# Fitting a nanobody to a helical patch of mixed chemistry

A surface that mixes oily and charged side chains poses a double problem: a binder has to cover the hydrocarbon without cutting the charges off from water or a polar partner. This site, on a polyhydroxyalkanoic acid system protein from Cellvibrionaceae, was such a surface, mostly helical, with leucines and isoleucines alongside glutamates, arginine and lysine.

The target, possibly one domain of the full protein: MKEVRVRRQHQLGQQACLEIADKITDGLINRIGGSKSVDGNTIHYKHISGSKGELVATDSALEINVKLGLLVRSLGKTIEQEINEACDKHLG

The starting nanobody (VHH): QVQLVESGGGLVQAGGSLRLSCAASGFLVAFARMAWYRQAPGKEREWVAAISGIFGITKYADSVKGRFTISRDNAKNTVYLQMNSLKPEDTAVYYCYVDVDGDYWGQGTQVTVSA

In silico complex, binder last:
């Protein structure tokens, strides 16, 4: 699995969604490292494993796309499940 | 090739402590969902504790809550189980587990708790 794609609908609006995406990304950095940059309603995440994430906050959805580095591609199903669980927790 | 190697088991008196280690290769522990299971003689293998990969969320079986702690060192690619306040009923072979596009188990490490 080279990519994980998750789209979650919500009724929170873009600003609240962006704040949630930022919180999720900070939690990830705290647990496994990496860095982020914020560009408008998009958060970019990079990890030393070569994995890269993009979280796009819109008025009605959070869109997450992760390109998995070579050493983590076998974990794609697990990563997808964990992303969905984080979305369940934060977006309800 | 995925490989899990447990260590740290042994004989300990009730009330004592042990720390189990699970050294992993072939995948990054930081991204994996990993767990400890145990199997006492004549019983089925039972789940003990788990750590969620990228968010590091921990969960425990009711029988070990407050006594056991699962943790990891991502730099060493290793998962730990700190076992405190050990009881004779904790006696078992402890197995490290990961789902990395299939089920993988370590060889197990024996923990024996004497009264």
């Amino acid at each position: 699995m080279k990519e994980v794609r998750v789209r979650r609908q919500h009724q929170l609006g873009q600003q609240a969604c962006l704040e949630i995406a930022d919180k999720i990304t900070d939690g990830l950095i705290n647990r496994i490292g990496g860095s982020k940059s914020v560009d408008g309603n998009t958060i970019h995440y990079k990890h030393i494993s070569g994995s890269k994430g993009e979280l796009v906050a819109t008025d009605s959805a959070l869109e997450i796309n992760v390109k998995l580095g070579l050493l983590v591609r076998s974990l794609g199903k697990t990563i997808e499940q964990e992303i969905n669980e984080a979305c369940d927790k934060h977006l309800g | 090739q995925v490989q899990l190697v447990e260590s740290g088991g042994g004989l300990v008196q009730a009330g004592g402590s042990l720390r189990l280690s699970c050294a992993a290769s072939g995948f990054l522990v930081a991204f994996a969902r990993m767990a400890w299971y145990r199997q006492a003689p004549g019983k089925e293998r039972e789940w003990v504790a788990a750590i969620s990969g990228i968010f590091g969320i921990t969960k425990y079986a009711d029988s070990v809550k407050g006594r056991f702690t699962i943790s990891r060192d991502n730099a060493k690619n290793t998962v730990y189980l700190q076992m405190n306040s050990l009881k004779p009923e904790d006696t078992a072979v402890y197995y490290c587990y990961v789902d990395v596009d299939g089920d993988y188990w370590g060889q197990g490490t024996q923990v024996t708790v004497s009264a």

All structures and changes in binding here were predicted, and none was measured. In each trial a script mutated the best design so far, called the parent. Numbering runs sequentially along each chain and follows no antibody scheme.

1. Binder Phe27, in the CDR1 loop, was changed to Arg. The starting design could not be placed reliably on the target, so the phenylalanine's contacts were unknown. The mutant ranked better and became the parent. It now had a defined pose, but Arg27 made no lasting contact with the target, so direct contacts did not explain the gain.

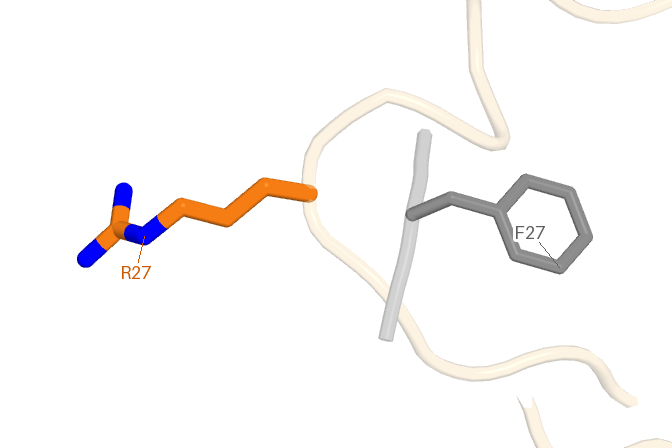
Binder Phe27 (gray) to Arg (orange), with the old binder laid onto the new pose and no target residue (blue in other close-ups) near enough to draw. Each close-up shows one of several predicted models, with close polar atoms joined by dashes; the description keeps to bonds found in a majority of the models.

2. Binder Gly53 in CDR2, whose backbone hydrogen-bonded to target Glu82, was changed to Ser. Predicted affinity was lower, and glycine stayed. Serine added hydrogen bonds to target Arg31 and Glu82, while binder Ser52 stopped resting against Glu82. The new bonds may not have repaid the cost of fitting a side chain into this part of the loop.

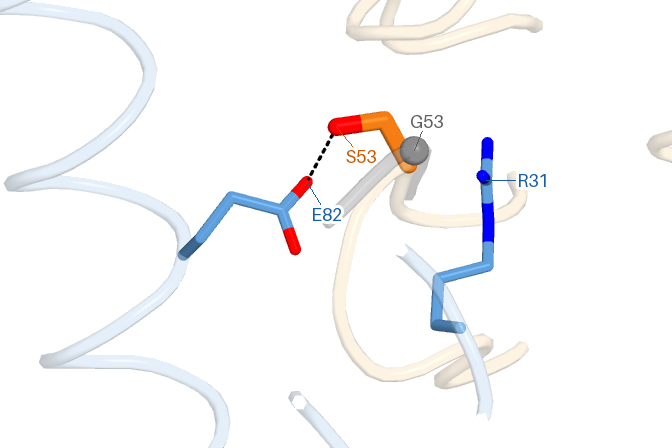
Binder Gly53 to Ser, with target Arg31 and Glu82.

3. Binder Gly56 in CDR2, which only grazed target Arg31 and Glu82, was changed to Pro. The result was far superior by the score and was carried forward. Pro56 lay against target Gly27. Binder Phe31 gained contact with target Val72, binder Ile54 reached target Leu28, and the backbone of binder Ala30 hydrogen-bonded to target Arg31, although some bonds to target Glu82 were lost. Proline probably stiffened the loop in a shape suited to nonpolar packing.

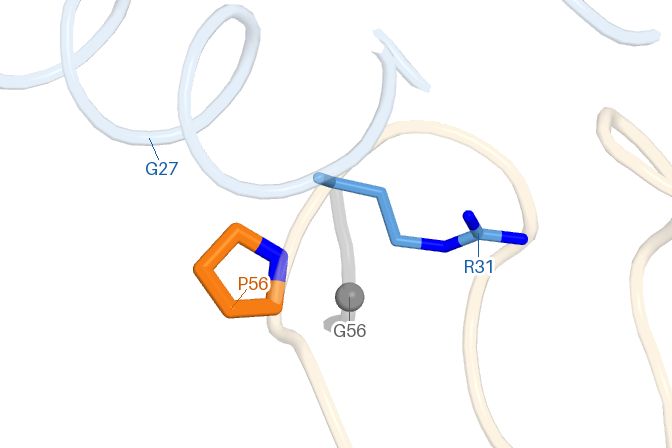
Binder Gly56 to Pro, with target Gly27 and Arg31.

4. Binder Pro56, resting on target Gly27, was changed to Thr. The calculation strongly disfavored this, so proline remained. Threonine leaned on target Arg31 instead, binder Ser52 regained its bond to target Glu82, and binder Ile54 lost target Ile32. With glycine and threonine both far behind, proline's constrained backbone looked more valuable than that polar contact.

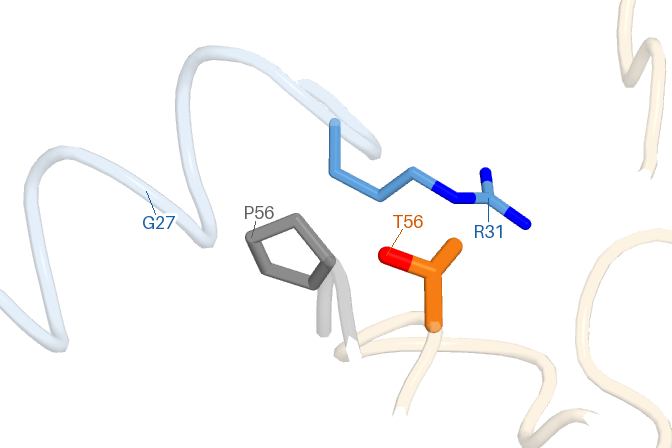
Binder Pro56 to Thr, with target Gly27 and Arg31.

5. Binder Leu28 in CDR1, which sat against target Leu75, was changed to Trp. This design ranked far worse and was dropped. No dependable pose emerged, leaving no contacts to inspect, but the broad indole ring may have been too large for the space leucine occupied.

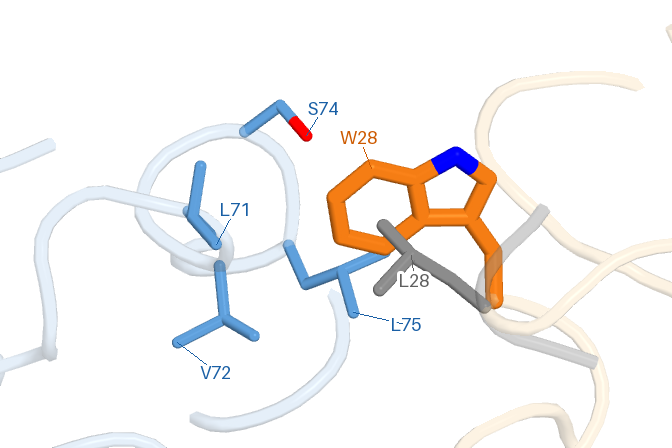
Binder Leu28 to Trp, with target Leu71, Val72, Ser74 and Leu75.

6. Binder Asp99 in CDR3, which had no consistent partner on the target, was changed to Gln. Predicted affinity was essentially unchanged, and the parent was retained. Glutamine just brushed target Thr78, while contacts elsewhere came and went. The position seemed too peripheral for its charge to matter much.

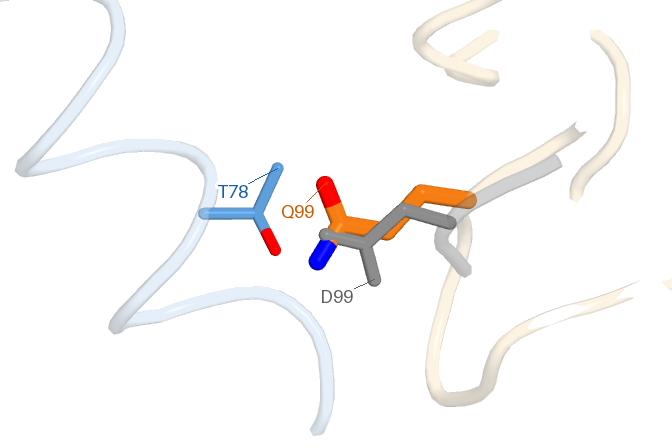
Binder Asp99 to Gln, with target Thr78.

7. Binder Ile54 in CDR2 was changed to Tyr. Isoleucine had nestled among target Leu28, Ile32, Ile79 and Glu82, with a backbone hydrogen bond to that glutamate. The mutant was expected to be a much weaker binder and was discarded. Its placement on the target was uncertain. Tyrosine's bulk or its polar hydroxyl could have been unwelcome among such oily neighbors.

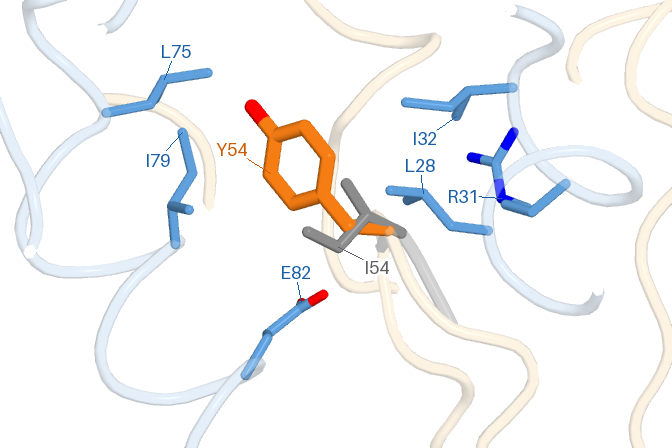
Binder Ile54 to Tyr, with target Leu28, Arg31, Ile32, Leu75, Ile79 and Glu82.

8. Three binder mutations came together: Phe31 to Gln, Gly53 to Ala and Asp99 to Ser. Phe31 had touched target Ile32, His47, Val72 and Leu75, the Gly53 backbone had bonded to target Arg31 and Glu82, and Asp99 had no regular partner. The combination was far inferior by the score and was not kept. It had no reliable pose. Losing the aromatic ring or crowding position 53 might have been responsible, but the effects could not be separated.

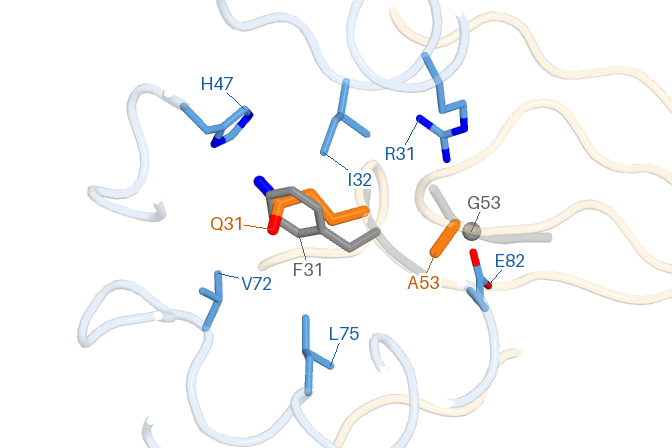
Binder Phe31 to Gln and Gly53 to Ala, with target Arg31, Ile32, His47, Val72, Leu75 and Glu82.

9. This trial changed binder Arg33 to Tyr, Pro56 to Ala and Ile57 to Pro. Arg33 had skimmed target Gln81, Glu82 and Glu85, Pro56 had covered target Gly27, and Ile57 had lain along target Glu85, Ala86 and Lys89. Predicted affinity was much lower, and the parent stood. The mutant could not be placed with confidence. Moving the proline along by one residue may have distorted CDR2, though no single mutation could be blamed.

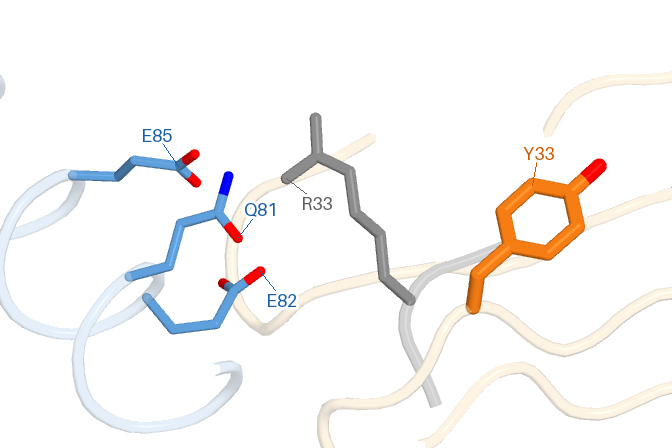
Binder Arg33 to Tyr, with target Gln81, Glu82 and Glu85.

10. Binder Ser52 was changed to Asn, Asp99 to Gln and Val100 to Thr. Ser52 had lightly touched target Arg31, Glu82 and Glu85, Val100 had grazed target Leu75, and Asp99 had made no stable contact. The calculation favored the set, which became the new parent. Asn52 pressed against target Glu82 and hydrogen-bonded to Glu85, which binder Ile57 no longer covered. Gln99 stayed unengaged, and Thr100 brushed target Leu75 and Thr78. The longer reach of the Asn52 amide was a plausible contributor, but it was never tested alone.

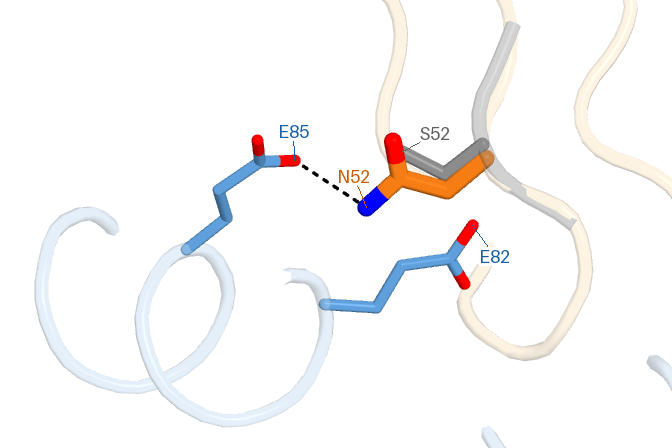
Binder Ser52 to Asn, with target Glu82 and Glu85.

11. Binder Leu28, still against target Leu75, was changed to Gly. The design ranked far worse, so leucine stayed. Glycine hardly reached Leu75, and binder Asp101 lost its hydrogen bond to target Ser74. New backbone bonds to target Thr78 and Glu82 apparently could not make up for the missing nonpolar side chain.

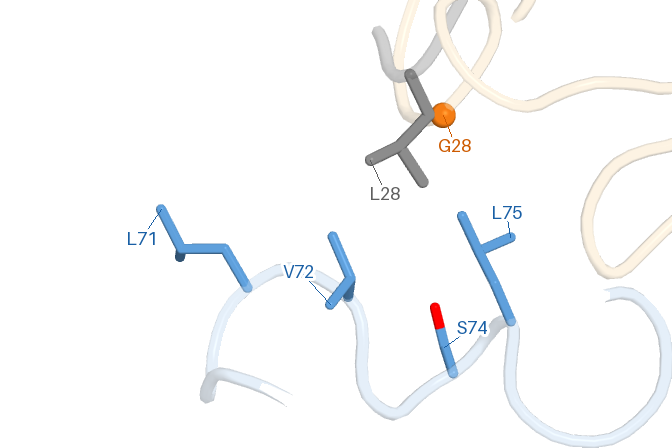
Binder Leu28 to Gly, with target Leu71, Val72, Ser74 and Leu75.

12. Binder Ile57, which lay on target Ala86 and Lys89, was changed to Gly. A much weaker binder was predicted, and the mutation was dropped. Glycine held no steady contact. The losses also spread, as binder Ile54 left target Leu28 and Ile32, and binder Phe31 left target Val72. Ile57 thus seemed to help seat other nonpolar side chains as well as its own.

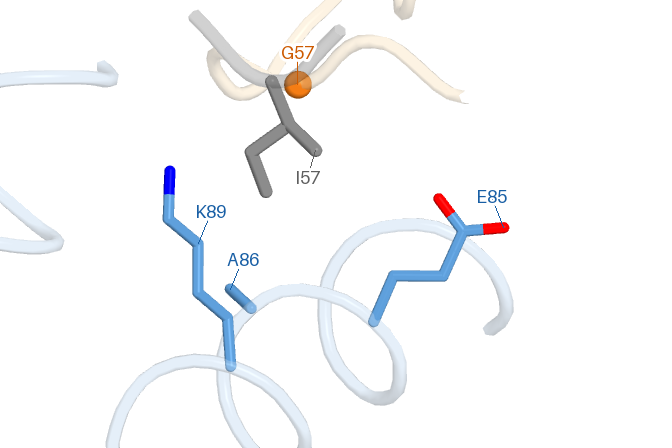
Binder Ile57 to Gly, with target Glu85, Ala86 and Lys89.

13. Binder Gly53, bonded through its backbone to target Glu82, was changed to Pro. This was heavily disfavored by the calculation and was set aside. Proline, which has no backbone NH to donate, touched Glu82 without the hydrogen bond. Binder Phe31 and Ile54 both lost target Ile32, and Phe31 also lost target His47. The ring probably both removed an anchor and bent the loop.

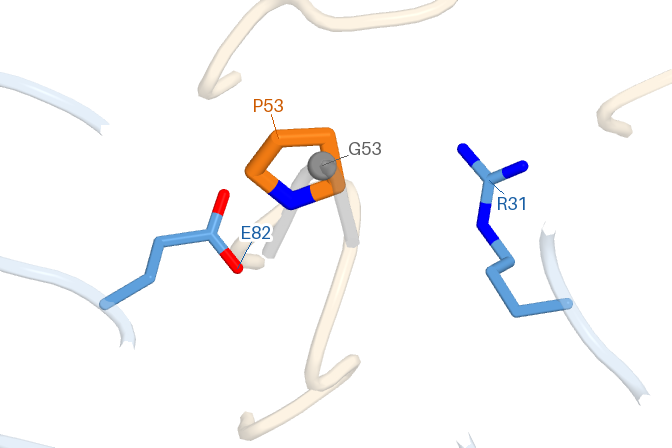
Binder Gly53 to Pro, with target Arg31 and Glu82.

14. The binder mutations were Leu28 to Ala, Ile57 to Tyr and Lys59 to Tyr. The leucine had contacted target Leu75, the isoleucine target Ala86 and Lys89, and the lysine had formed a salt bridge with target Glu85. By the score the mutant was far inferior, and the parent remained. Ala28 and Tyr57 kept those partners, while Tyr59 met Glu85 with packing and a hydrogen bond. Binder Pro56 came off target Gly27, and binder Asn74 lost contacts with target Arg31. The missing charge pair was one possible cause among several.

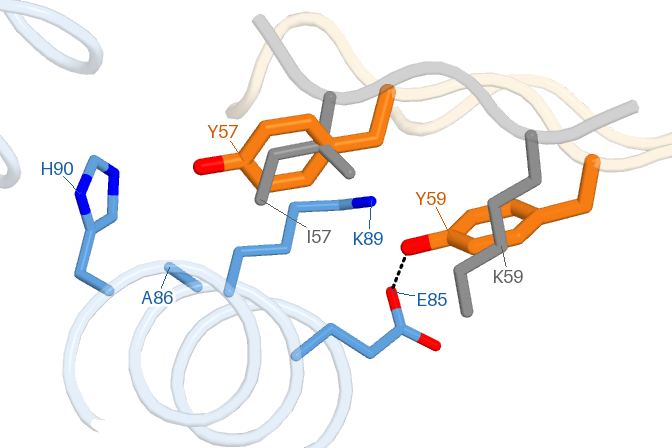
Binder Ile57 to Tyr and Lys59 to Tyr, with target Glu85, Ala86, Lys89 and His90.

15. Binder Ile54, set among target Leu28, Ile32, Ile79 and Glu82, was changed to Phe. The two designs ranked about equally, and isoleucine was retained. Phenylalanine kept those contacts and the backbone bond, and also reached target Leu75. Since a ring could fit, tyrosine's trouble in trial 7 more likely came from its hydroxyl, although that trial had an earlier parent.

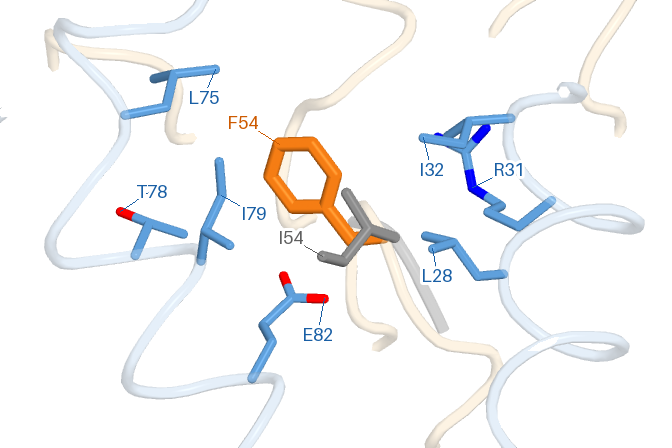
Binder Ile54 to Phe, with target residues including Leu28, Ile32, Leu75, Ile79 and Glu82.

16. Binder Ile54 was changed to Leu, Phe55 to Trp and Lys59 to Asn. Ile54 had occupied its oily hollow, Phe55 had touched target Ile24, Leu28, Glu82, Ile83 and Ala86, and Lys59 had paired with target Glu85. Predicted affinity was lower, so none was kept. Leu54 preserved the old contacts, and Trp55 added target Gly27 and a hydrogen bond to the target Ile24 backbone. However, Asn59 lost Glu85, and binder Pro56 lost Gly27. The broken salt bridge was again a suspect, though not an isolated one.

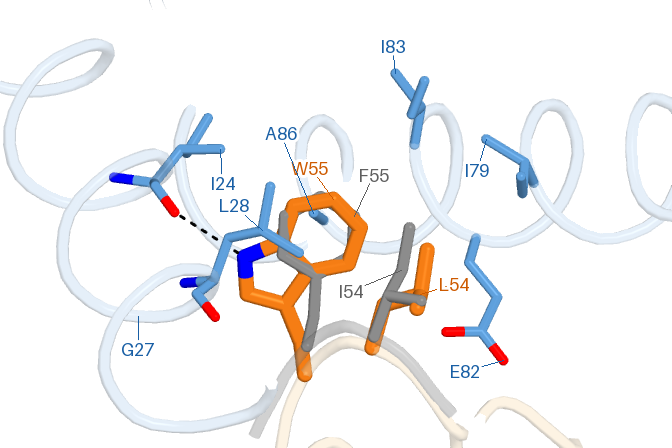
Binder Phe55 to Trp and Ile54 to Leu, with target Ile24, Gly27, Leu28, Ile79, Glu82, Ile83 and Ala86.

17. Binder Leu28, in contact with target Leu75, was again changed to Trp, now in the parent from trial 10. It ranked far worse and was rejected. This time a pose emerged, with tryptophan spanning target Leu71, Val72 and Leu75. Binder Phe31 lost target His47 and Val72, and binder Lys59 lost its salt bridge. The large ring appeared to win its contacts by displacing more useful ones.

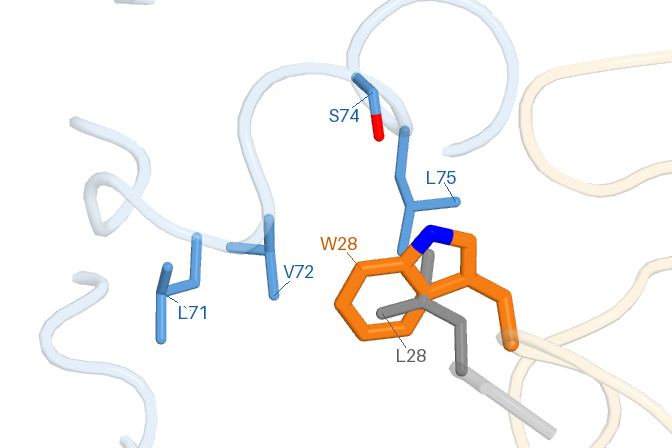
Binder Leu28 to Trp, with target Leu71, Val72, Ser74 and Leu75.

18. Binder Phe31 in CDR1, which bridged target Ile32, His47, Val72 and Leu75, was changed to Leu. The mutant was expected to bind much more weakly, and phenylalanine stayed. Leucine reached only Leu75, and binder framework residues Arg72 and Asn74 lost contacts with target Arg31. Being nonpolar was apparently not enough without the ring's breadth.

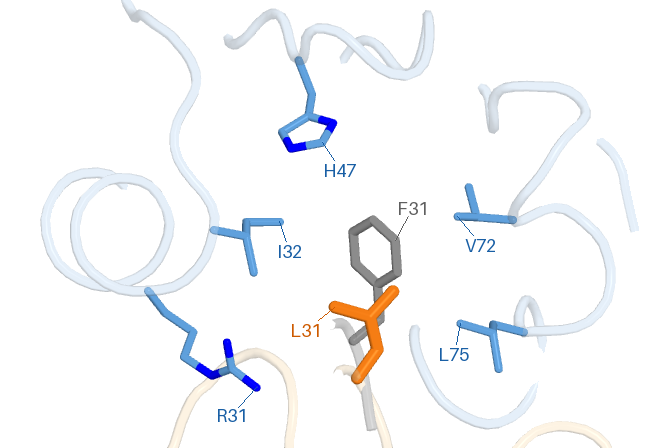
Binder Phe31 to Leu, with target Arg31, Ile32, His47, Val72 and Leu75.

19. Binder Gly53, with its backbone bond to target Glu82, was changed to Ser in the current parent. The calculation disfavored it, and glycine was kept. Serine retained that bond and added a backbone bond to target Arg31, so the contacts did not explain the result. As in trial 2, the loop may have preferred a conformation that glycine adopts most easily.

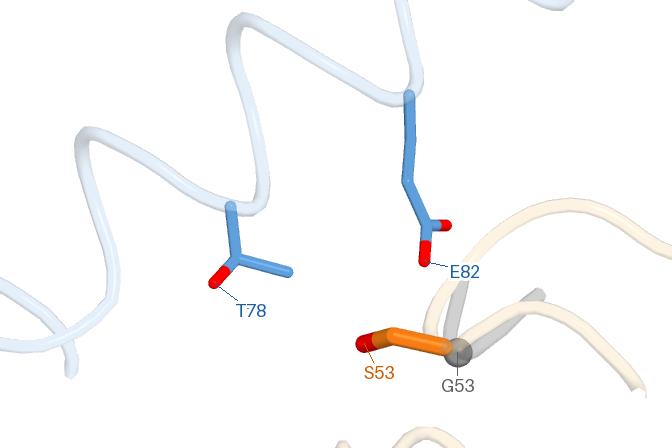
Binder Gly53 to Ser, with target Thr78 and Glu82.

The best design was the one from trial 10, carrying Phe27 to Arg, Ser52 to Asn, Gly56 to Pro, Asp99 to Gln and Val100 to Thr. It ranked far better than the start, and its interface was predicted with confidence.

The final sequence: QVQLVESGGGLVQAGGSLRLSCAASGRLVAFARMAWYRQAPGKEREWVAAINGIFPITKYADSVKGRFTISRDNAKNTVYLQMNSLKPEDTAVYYCYVQTDGDYWGQGTQVTVSA

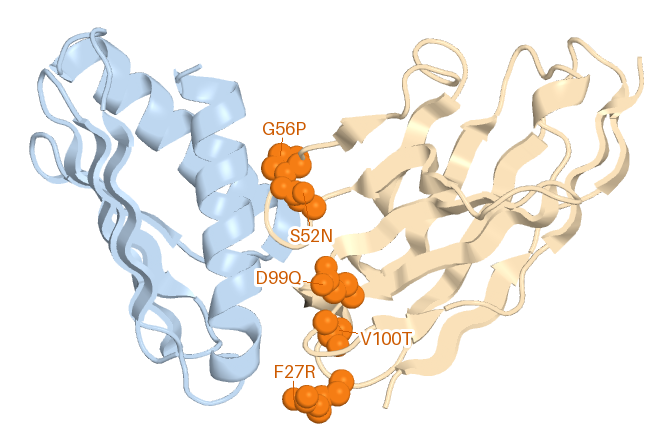
The final complex, with the target pale blue, the binder pale orange and side chains that differ from the start as orange spheres.

Against this target, the predictions favored a closely fitted nonpolar core. In CDR2, binder Ile54 (or Phe), Phe55 and Ile57 covered the target helices, with glycine preferred at 53 and proline at 56, probably for loop shape. In CDR1, they favored an aromatic ring at binder position 31 and a medium-sized aliphatic side chain at 28, both meeting target Leu75.

Around that core, the favored design supplied polar partners, though their separate contributions were untested. Binder Arg33, Asn52 and Lys59 met target Glu85, binder Arg33 and the CDR2 backbone met target Glu82, binder Asn74 met target Arg31, and binder Asp101 met target Ser74.

The predictions argued against shrinking binder positions 28, 31 or 57, and against tryptophan at 28, tyrosine at 54, or serine or proline at 53. Extra hydrogen bonds did not rescue designs that disturbed the core's packing.